A proline set between aspartates gives this site its character: a small nonpolar ring in an acidic loop. It belongs to the target, dTDP-4-dehydrorhamnose 3,5-epimerase from Bacillota.

Target sequence: MVVLEQKNGCILLENKKINDNRGWFSVQINADELSKYGFKRIVQLNHSLTLEKGVIRGFNYQAAPFQQMKIVRCVSGSIYSVGVDIDPHSINFGKWVGYVLSADNCKLMLVPRTFAHGFITLEENSEMEYFTDEIYSFESAKSIRFDDPDIGVDWTVNGKICPNENIISEKNRCAGMISDLRKEMA

The binder was an antibody Fv, with heavy-chain (HC) and light-chain (LC) variable domains.

Starting design: VH: DVKLVESGGGLVKLGGSLKLSCAASGFNVYFYYMSWVRQTPEKRLELVAVIGPFLKSTYYPDTVKGRFTISRDNAQNTLYLQMSSLKSEDTALYYCARGKGPGSNGLGYWGQGTTLTVSS VL: DVVMTQTPLSLPVSLGDQASISCRSSQSFSNSFGQNKIHWYLQKPGQSPKLLIYKVSNRASGVPDRFSGSGSGTDFTLKISRVEAEDLGVYFCSQSLGFSATFGGGTKLEIK

Modelled complex:
């Protein structure tokens, strides 16, 4: 497992593939290596299937004290995985980081506790997994609009995907703006 | 090449209505924050409407809220501004504008504008 | 609502002079992503506005490097190191926040 990039607290990681004439093998999760980055225990593994390409999910987070660090991977297909700094005291508040994760590229994205996470599918039948270091809490679960202009994510991924507006959850449709977090903290 | 062409301006009496159009080419209006900005006879610039991508969220300043409606036709790649209950202070040159990128990073592209004159 | 105040209203110059235009916001932006969304436009006579500087200090495509933007908090500056004839016109500052944007009153750069 090697670090490809660290940006605004997000980390892009890559696992080695061992190839032979039957295919490949790769260790995808090593708890001891992840603990070096502050991911000290695996509490949940979540898995999703998204049937269509261009489907946006997020931005989602959990409020303190149930904040989650996430390790995100793509098991099948391809996604553009995005983290947004939602700490109003951070110099990087509202800045986002995006990475292409796919079954073939064996890349992982570490998303810090103070970030919200979302993604767009780049292929049909994409399967995303993520590991968390804190259990799901319905009362702490929150969302930020994926199309917030103060965040400014390019959901076309430089024109590589046509987002599908018809497949967006009610939670994400009704989410607030990132500026609301600054008002709540004041 | 990004191009924006406004049309539909003219002379309208107080309390009247008018619909402006902005034909877009070189990009898909669905994926961008699209805006109407007016320039008053005093040459001041004022944002009057914004429509966001995807969820079609809209914004209006208080000066026009309830009287102006921004919309778009993705099949025609055209932005609209429906104006009603027009006042003398609505007299202006109306520009269609697009953000520099998909995010809100300044208005990178502007049309040439269409003039609305509101007379008593 | 944010109010953007530009000074001066008129700036007479000779060609080759340095020019400086100030823009003040009614609210502090020193620690907010929204405060990095100060933009500058030039409107030449008979033309629509054109984006010069976005997010305080980034030059838009095709803008000469004699144009620079700076500032923080409530105070922002557009500087032209050597004024050329093509730089004449009205300069506007702007701040975008969420879906909204507010423009300054404009500064006319003109020959003495």
């Amino acid at each position: 497992m090697v670090v490809l990039e660290q940006k605004n607290g997000c980390i892009l990681l890559e696992n080695k593939k061992i190839n032979d004439n039957r295919g490949w093998f790769s260790v995808q999760i090593n708890a001891d290596e992840l603990s070096k980055y502050g991911f000290k225990r695996i509490v949940q593994l979540n898995h999703s299937l998204t049937l269509e390409k261009g489907v946006i999910r997020g931005f989602n987070y959990q409020a303190a004290p149930f904040q989650q660090m996430k390790i995100v991977r793509c098991v099948s297909g391809s996604i553009y995985s995005v983290g947004v700094d939602i700490d109003p005291h951070s110099i990087n508040f509202g800045k986002w980081v995006g990475y292409v994760l796919s079954a073939d590229n064996c890349k992982l994205m570490l998303v810090p506790r103070t970030f919200a996470h979302g993604f767009i599918t780049l292929e049909e039948n994409s399967e995303m997994e993520y590991f968390t270091d804190e259990i799901y809490s319905f009362e702490s679960a929150k969302s930020i609009r994926f199309d917030d202009p103060d965040i400014g994510v390019d959901w076309t991924v430089n024109g590589k995907i046509c987002p599908n507006e018809n497949i967006i959850s009610e939670k994400n449709r009704c989410a607030g703006m990132i500026s609301d977090l600054r008002k709540e903290m004041a | 090449d990004v191009k924006l062409v406004e049309s539909g301006g003219g002379l309208v009496k107080l309390g009247g209505s008018l619909k402006l159009s902005c034909a877009a080419s070189g990009f898909n209006v669905y994926f961008y924050y699209m805006s109407w900005v007016r320039q008053t006879p005093e040459k001041r610039l004022e944002l009057v409407a914004v429509i966001g991508p995807f969820l079609k969220s809209t914004y209006y300043p208080d000066t026009v809220k309830g009287r102006f409606t921004i919309s778009r036709d993705n099949a025609q790649n055209t932005l609209y501004l429906q104006m009603s209950s027009l006042k003398s202070e609505d007299t202006a040159l109306y520009y269609c504008a697009r953000g520099k990128g998909p995010g809100s990073n300044g208005l990178g592209y502007w049309g040439q504008g269409t003039t609305l004159t509101v007379s008593s | 609502d944010v109010v953007m105040t530009q000074t001066p209203l008129s700036l007479p110059v000779s060609l080759g002079d340095q020019a400086s235009i100030s823009c003040r916001s009614s609210q502090s932006f020193s620690n907010s992503f929204g405060q990095n969304k100060i933009h500058w436009y030039l409107q030449k006579p008979g033309q629509s506005p054109k984006l010069l500087i976005y997010k305080v200090s980034n030059r838009a495509s095709g803008v000469p490097d004699r144009f620079s933007g700076s500032g923080s908090g409530t105070d922002f500056t557009l500087k032209i190191s050597r004024v050329e004839a093509e730089d004449l016109g009205v300069y506007f500052c702007s701040q975008s926040l969420g879906f909204s944007a507010t423009f300054g009153g404009g500064t006319k750069l003109e020959i003495k």

Numbering runs sequentially along each chain, making that proline Pro149; residues without an HC or LC label are the target's. All structures and effects on binding came from computer modelling, not measurement. Each trial altered the parent, the best design up to that point.

## Trial 1: LC position 99

LC Phe99Lys ranked far worse. The CDR-L3 phenylalanine had rested against Pro149 and Met177, whereas the lysine variant could not be placed reliably on the target. A charged amine probably suited these nonpolar neighbours poorly.

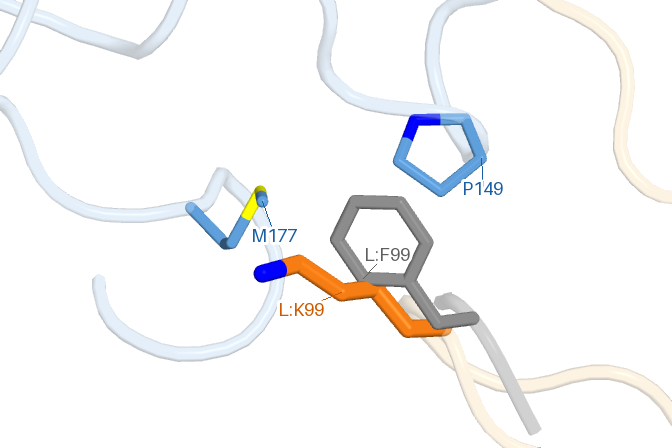
LC Phe99Lys near Pro149 and Met177, with the old side chain gray, the new one orange and target residues blue. Only one of the repeated predictions is pictured each time, with dashes for its possible hydrogen bonds; only those that persist from model to model count as bonds in the text.

## Trial 2: HC 102 and LC 33

Together, HC Pro102Arg and LC Phe33Thr were predicted to be highly damaging. The CDR-H3 proline had lain against Asp154, and the CDR-L1 phenylalanine had covered Phe93, Gly94 and Asp150. No dependable binding geometry emerged. Losing either the proline's rigidity or the aromatic surface could have been responsible.

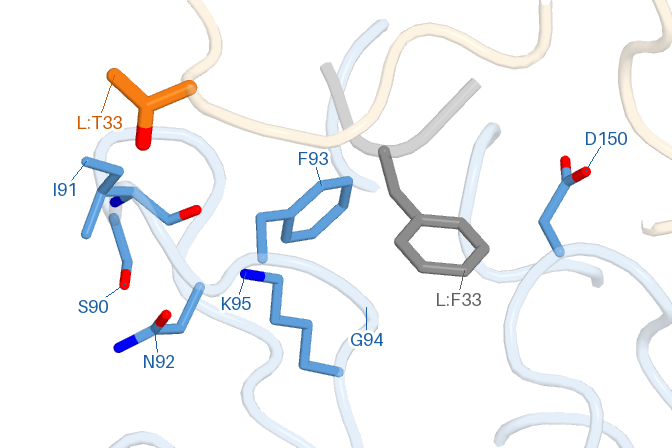
LC Phe33Thr overlaid on the parent's pose, near Phe93, Gly94 and Asp150.

## Trial 3: HC position 101

HC Gly101Glu ranked better and was carried forward. Neither residue at this CDR-H3 position touched the target consistently, although HC Leu55 gained contact with Asp147. Replacing glycine may have restrained the loop, but the contacts did not explain the gain.

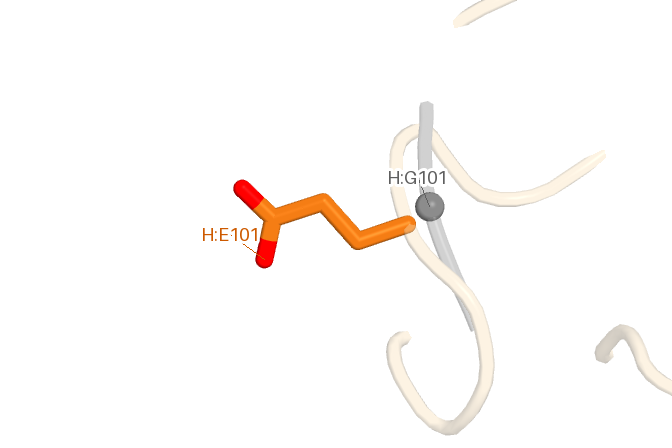
HC Gly101Glu, with no target residue close enough to draw.

## Trial 4: HC positions 33 and 55

With HC Tyr33Trp and HC Leu55Tyr, the modelled interaction got stronger, and both entered the parent. In CDR-H1, tryptophan kept the contact with Pro149 but, in this model, lacked tyrosine's hydrogen bond to the Asp147 backbone. In CDR-H2, leucine had touched Arg145, Phe146, Asp147 and Ile168, while tyrosine lay against Glu165. These contacts offered no clear explanation, though a broader ring may have covered the proline better.

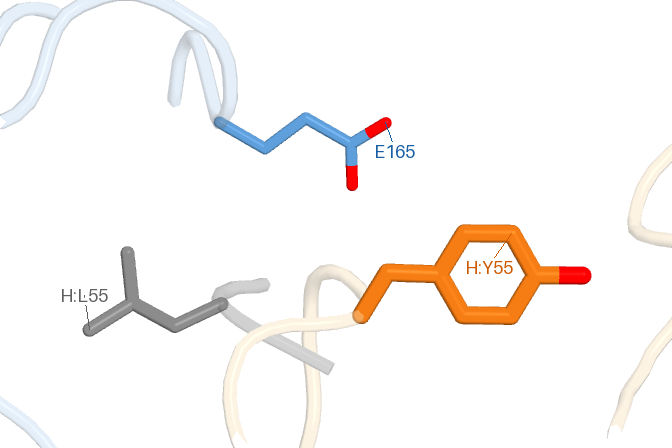
HC Leu55Tyr near Glu165, with the old binder overlaid on the new pose.

## Trial 5: HC positions 54 and 103

Combining HC Phe54Ile with HC Gly103Glu was expected to reduce affinity sharply. The CDR-H2 ring had met Thr156 and Pro163; isoleucine met Pro163 and Glu165. Like the glycine before it, the CDR-H3 glutamate only grazed the Pro149 loop, and HC Asn105 lost contact with that proline. Extra negative charge near Asp150 or the missing ring might account for the drop.

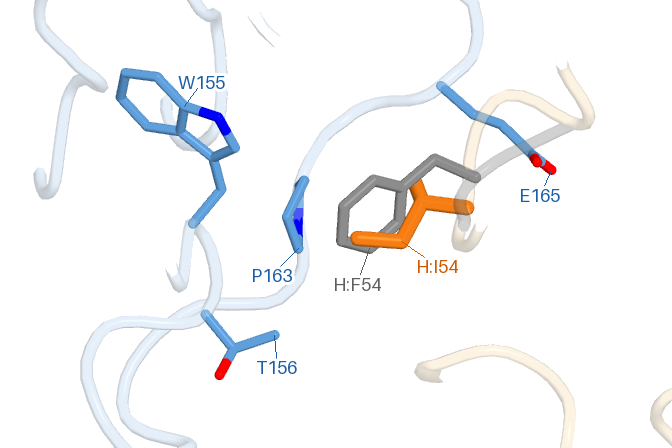
HC Phe54Ile beside Trp155, Thr156, Pro163 and Glu165.

## Trial 6: LC position 98

LC Gly98Pro ranked far below the parent. The backbone of this CDR-L3 glycine had hydrogen-bonded to Asp150, and the variant's placement was uncertain. Proline lacks an amide hydrogen and restricts backbone shape, either of which could have disrupted that arrangement.

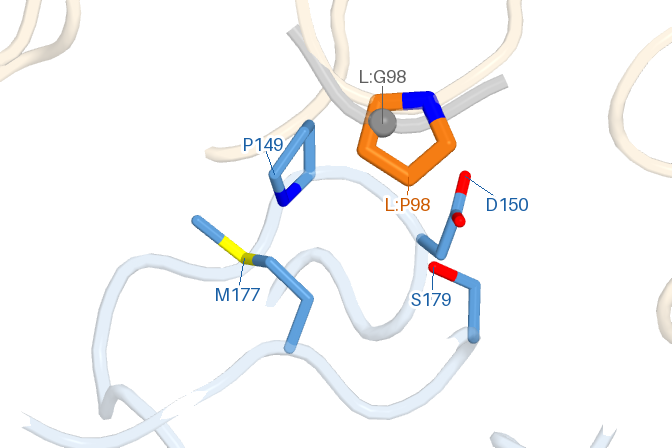
LC Gly98Pro near Pro149, Asp150, Met177 and Ser179.

## Trial 7: HC position 103

On its own, HC Gly103Leu was predicted to be severely damaging. Glycine had skimmed Asp148, Pro149, Gly152 and Val153; with leucine, no convincing complex formed in the model. Since leucine is uncharged, this suggested a need for little bulk or for glycine's flexibility, which would also fit the glutamate result.

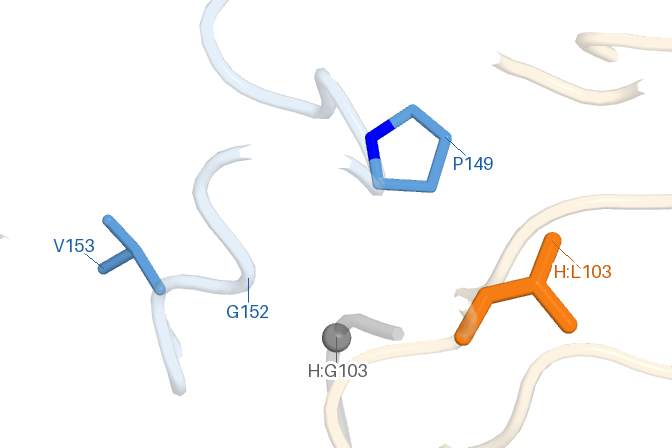
HC Gly103Leu overlaid on the parent's pose, near Pro149, Gly152 and Val153.

## Trial 8: HC 104 and LC 98

The modelled interaction became much weaker with HC Ser104Thr and LC Gly98Leu. Threonine brushed Pro149 and Gly152 just as serine had. Leucine preserved the backbone hydrogen bond to Asp150 and added contact with Met177, so the contacts left the loss unexplained. Strain from replacing glycine was possible, but the threonine could not be excluded.

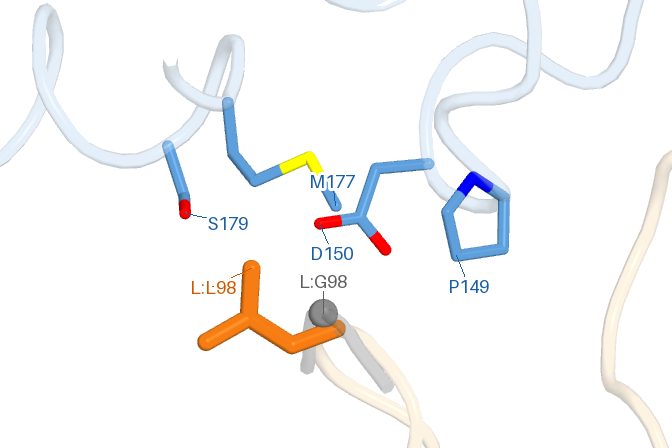
LC Gly98Leu near Pro149, Asp150, Met177 and Ser179.

## Trial 9: HC 55 and LC 99

HC Tyr55Arg with LC Phe99Leu ranked worse. Leucine still met Pro149 and Met177. Arginine exchanged tyrosine's Glu165 contact for Phe146, Ile168 and Arg173, bringing positive charges together. LC Lys37 lost its salt bridge to Asp150, and HC Ser57 a hydrogen bond to Asp147. Repulsion and these losses may have outweighed new LC contacts with Arg182 and the backbones of Pro88 and Asp150.

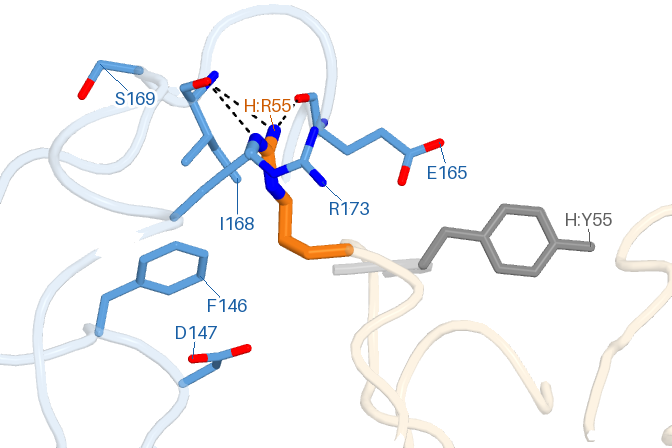
HC Tyr55Arg among Phe146, Glu165, Ile168 and Arg173.

## Trial 10: HC positions 31 and 57

HC Phe31Leu and HC Ser57Thr were jointly predicted to be advantageous, and both were kept. The CDR-H1 leucine retained contact with Thr156 and added Pro163. The CDR-H2 threonine still hydrogen-bonded to Arg145, though no longer to Asp147. HC Tyr30 lost its hydrogen bond to Glu165, but HC Phe54 reached Phe146, and HC Tyr55 reached Asn172 and Arg173. The pair may have let CDR-H2 settle more snugly.

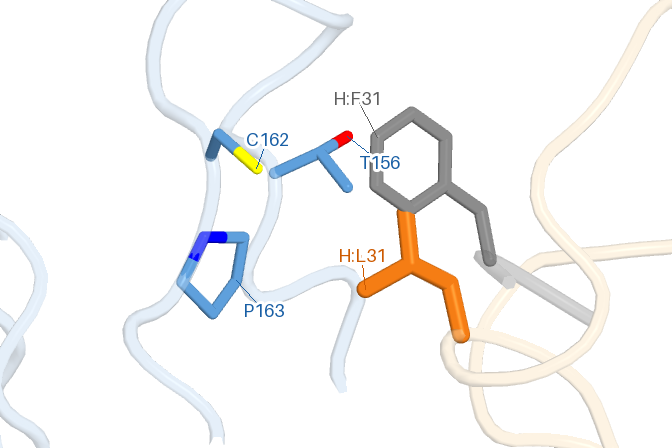
HC Phe31Leu beside Thr156, Cys162 and Pro163.

## Trial 11: LC positions 34 and 99

LC Gly34Leu plus LC Phe99Met was expected to enhance affinity, giving a new parent. In CDR-L1, where glycine had made no lasting contact, leucine just reached Arg182. Methionine only skimmed Pro149 and gave up phenylalanine's Met177 contact, while LC Phe33 gained contact with Gly94. Better seating of that ring might have helped, though neither substitution could be credited alone.

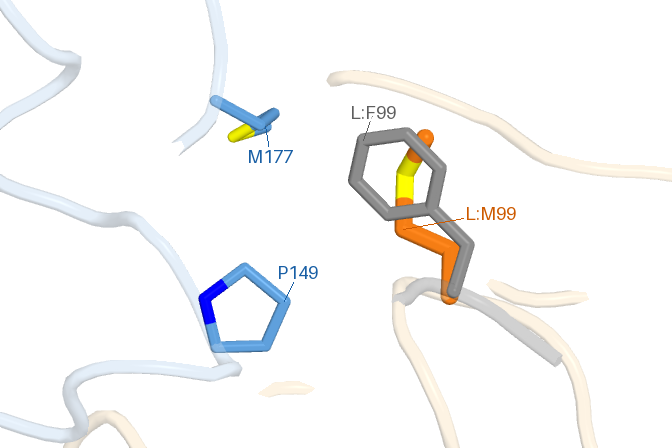
LC Phe99Met near Pro149 and Met177.

## Trial 12: HC 54 and LC 98

Pairing HC Phe54Leu with LC Gly98Asn ranked far worse. Phenylalanine had nestled among Ile56, Phe146, Trp155 and Pro163; leucine touched only Pro163 and Glu165. Asparagine maintained the backbone hydrogen bond to Asp150. HC Tyr30 let go of Pro163 and Glu165, and HC Trp33 lost a hydrogen bond to the Asp147 backbone that was present in this parent. A new salt bridge from HC Arg72 to Glu165 and contact between LC Met99 and Met177 did not compensate. Both positions had fared badly before, so either could have been the cause.

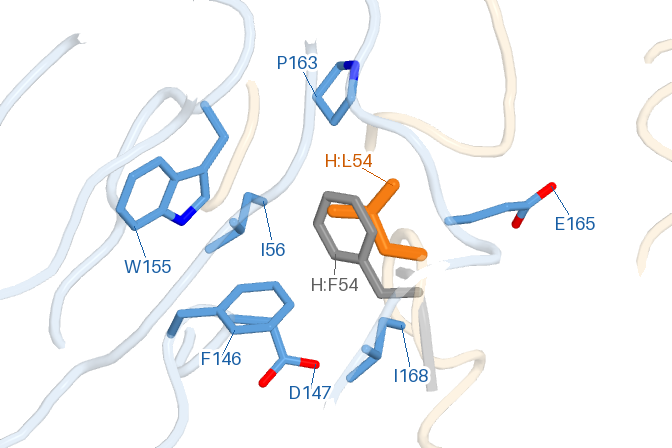
HC Phe54Leu near Ile56, Phe146, Trp155, Pro163 and Glu165.

## Trial 13: HC position 33

Reverting with HC Trp33Tyr weakened the modelled interaction. Both residues lay against Pro149 and hydrogen-bonded to the Asp147 backbone, and the variant even gained contacts from HC Tyr30 to the Glu165 backbone and from HC Phe54 to Asp147. This isolated a preference for tryptophan, perhaps because its larger face covered the proline more fully.

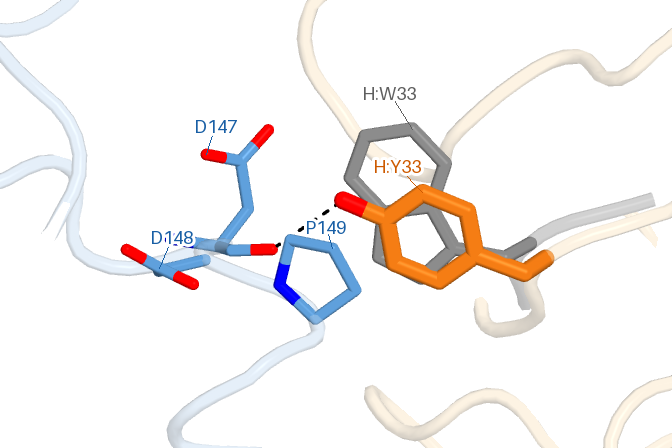
HC Trp33Tyr beside Asp147, Asp148 and Pro149.

## Trial 14: HC position 30

HC Tyr30Phe was predicted to be tolerated, ranking about level with the parent, which was retained. The CDR-H1 ring stayed against Glu165 and picked up Cys162, while the hydrogen bond to the Pro163 backbone disappeared. The hydroxyl therefore seemed dispensable.

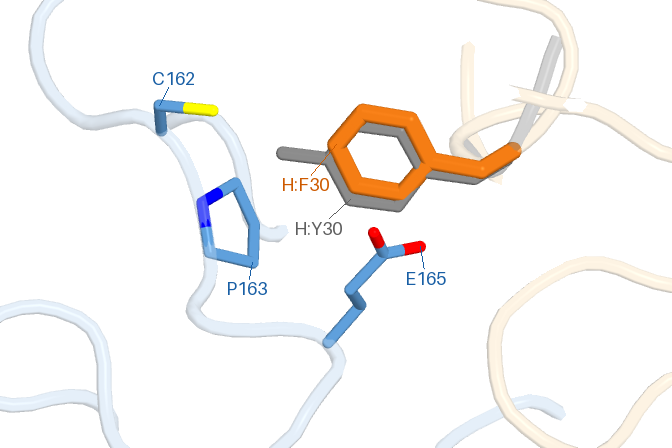
HC Tyr30Phe near Cys162, Pro163 and Glu165.

## Trial 15: HC 103 and LC 33

A large fall in affinity was expected from HC Gly103Lys with LC Phe33Ile. Lysine pressed on Gly152, where glycine had only skirted the loop. Phenylalanine had spanned Phe93, Gly94, Asp150, Ile178 and Arg182, but isoleucine reached only Phe93. The binder shifted: HC Tyr30 and HC Leu31 lost contacts, while HC Phe54 and HC Tyr55 found new ones. Crowding in CDR-H3, the lost ring or both may have displaced it.

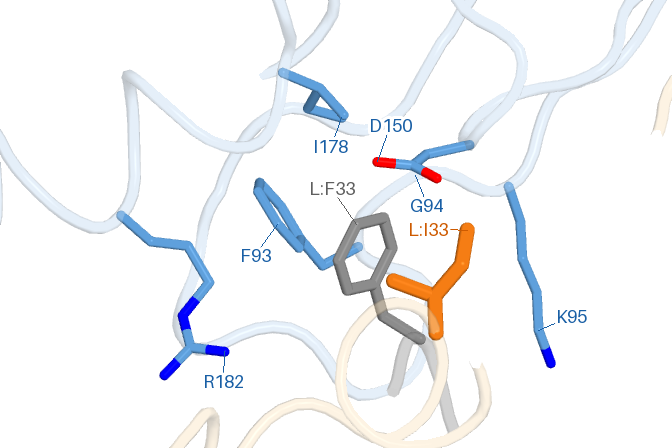
LC Phe33Ile near Phe93, Gly94, Asp150, Ile178 and Arg182.

## The resulting design

The best design came from trial 11 and ranked far better than the start, with a confidently predicted interface. It carried HC Phe31Leu, Tyr33Trp, Leu55Tyr, Ser57Thr and Gly101Glu, plus LC Gly34Leu and Phe99Met.

Final design: VH: DVKLVESGGGLVKLGGSLKLSCAASGFNVYLYWMSWVRQTPEKRLELVAVIGPFYKTTYYPDTVKGRFTISRDNAQNTLYLQMSSLKSEDTALYYCARGKEPGSNGLGYWGQGTTLTVSS VL: DVVMTQTPLSLPVSLGDQASISCRSSQSFSNSFLQNKIHWYLQKPGQSPKLLIYKVSNRASGVPDRFSGSGSGTDFTLKISRVEAEDLGVYFCSQSLGMSATFGGGTKLEIK

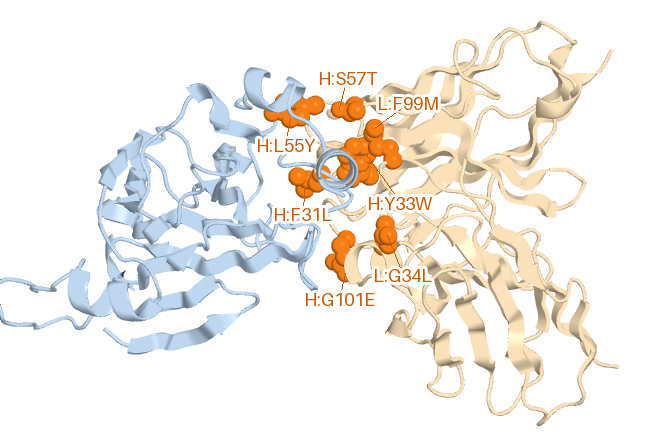
The final complex, with the target pale blue, the binder pale orange and side chains that differ from the start as orange spheres.

## What the target wants

The predictions favored broad aromatic side chains around the acidic loop. HC Trp33 covered Pro149 and outranked tyrosine. HC Phe54 sat among Ile56, Phe146, Trp155 and Pro163, and LC Phe33 stretched from Phe93 to Arg182; smaller replacements for these phenylalanines fared badly, though always alongside another substitution. HC Tyr55 ultimately lay along Arg145 to Asp147 and hydrogen-bonded to Ser169, Asn172 and Arg173.

Polar anchors completed the modelled interface: LC Lys37 and the LC Gly98 backbone held Asp150, HC Thr57 bonded to Arg145, and framework HC Asn74 to Glu165. At the Pro163 edge, leucine served at HC 31, and either tyrosine or phenylalanine at HC 30.

The predictions also favored keeping glycine at HC 103 and LC 98, and a nonpolar residue at LC 99. They argued against lysine at LC 99 and, more tentatively, against placing positive charge beside Arg173 or giving up HC Pro102.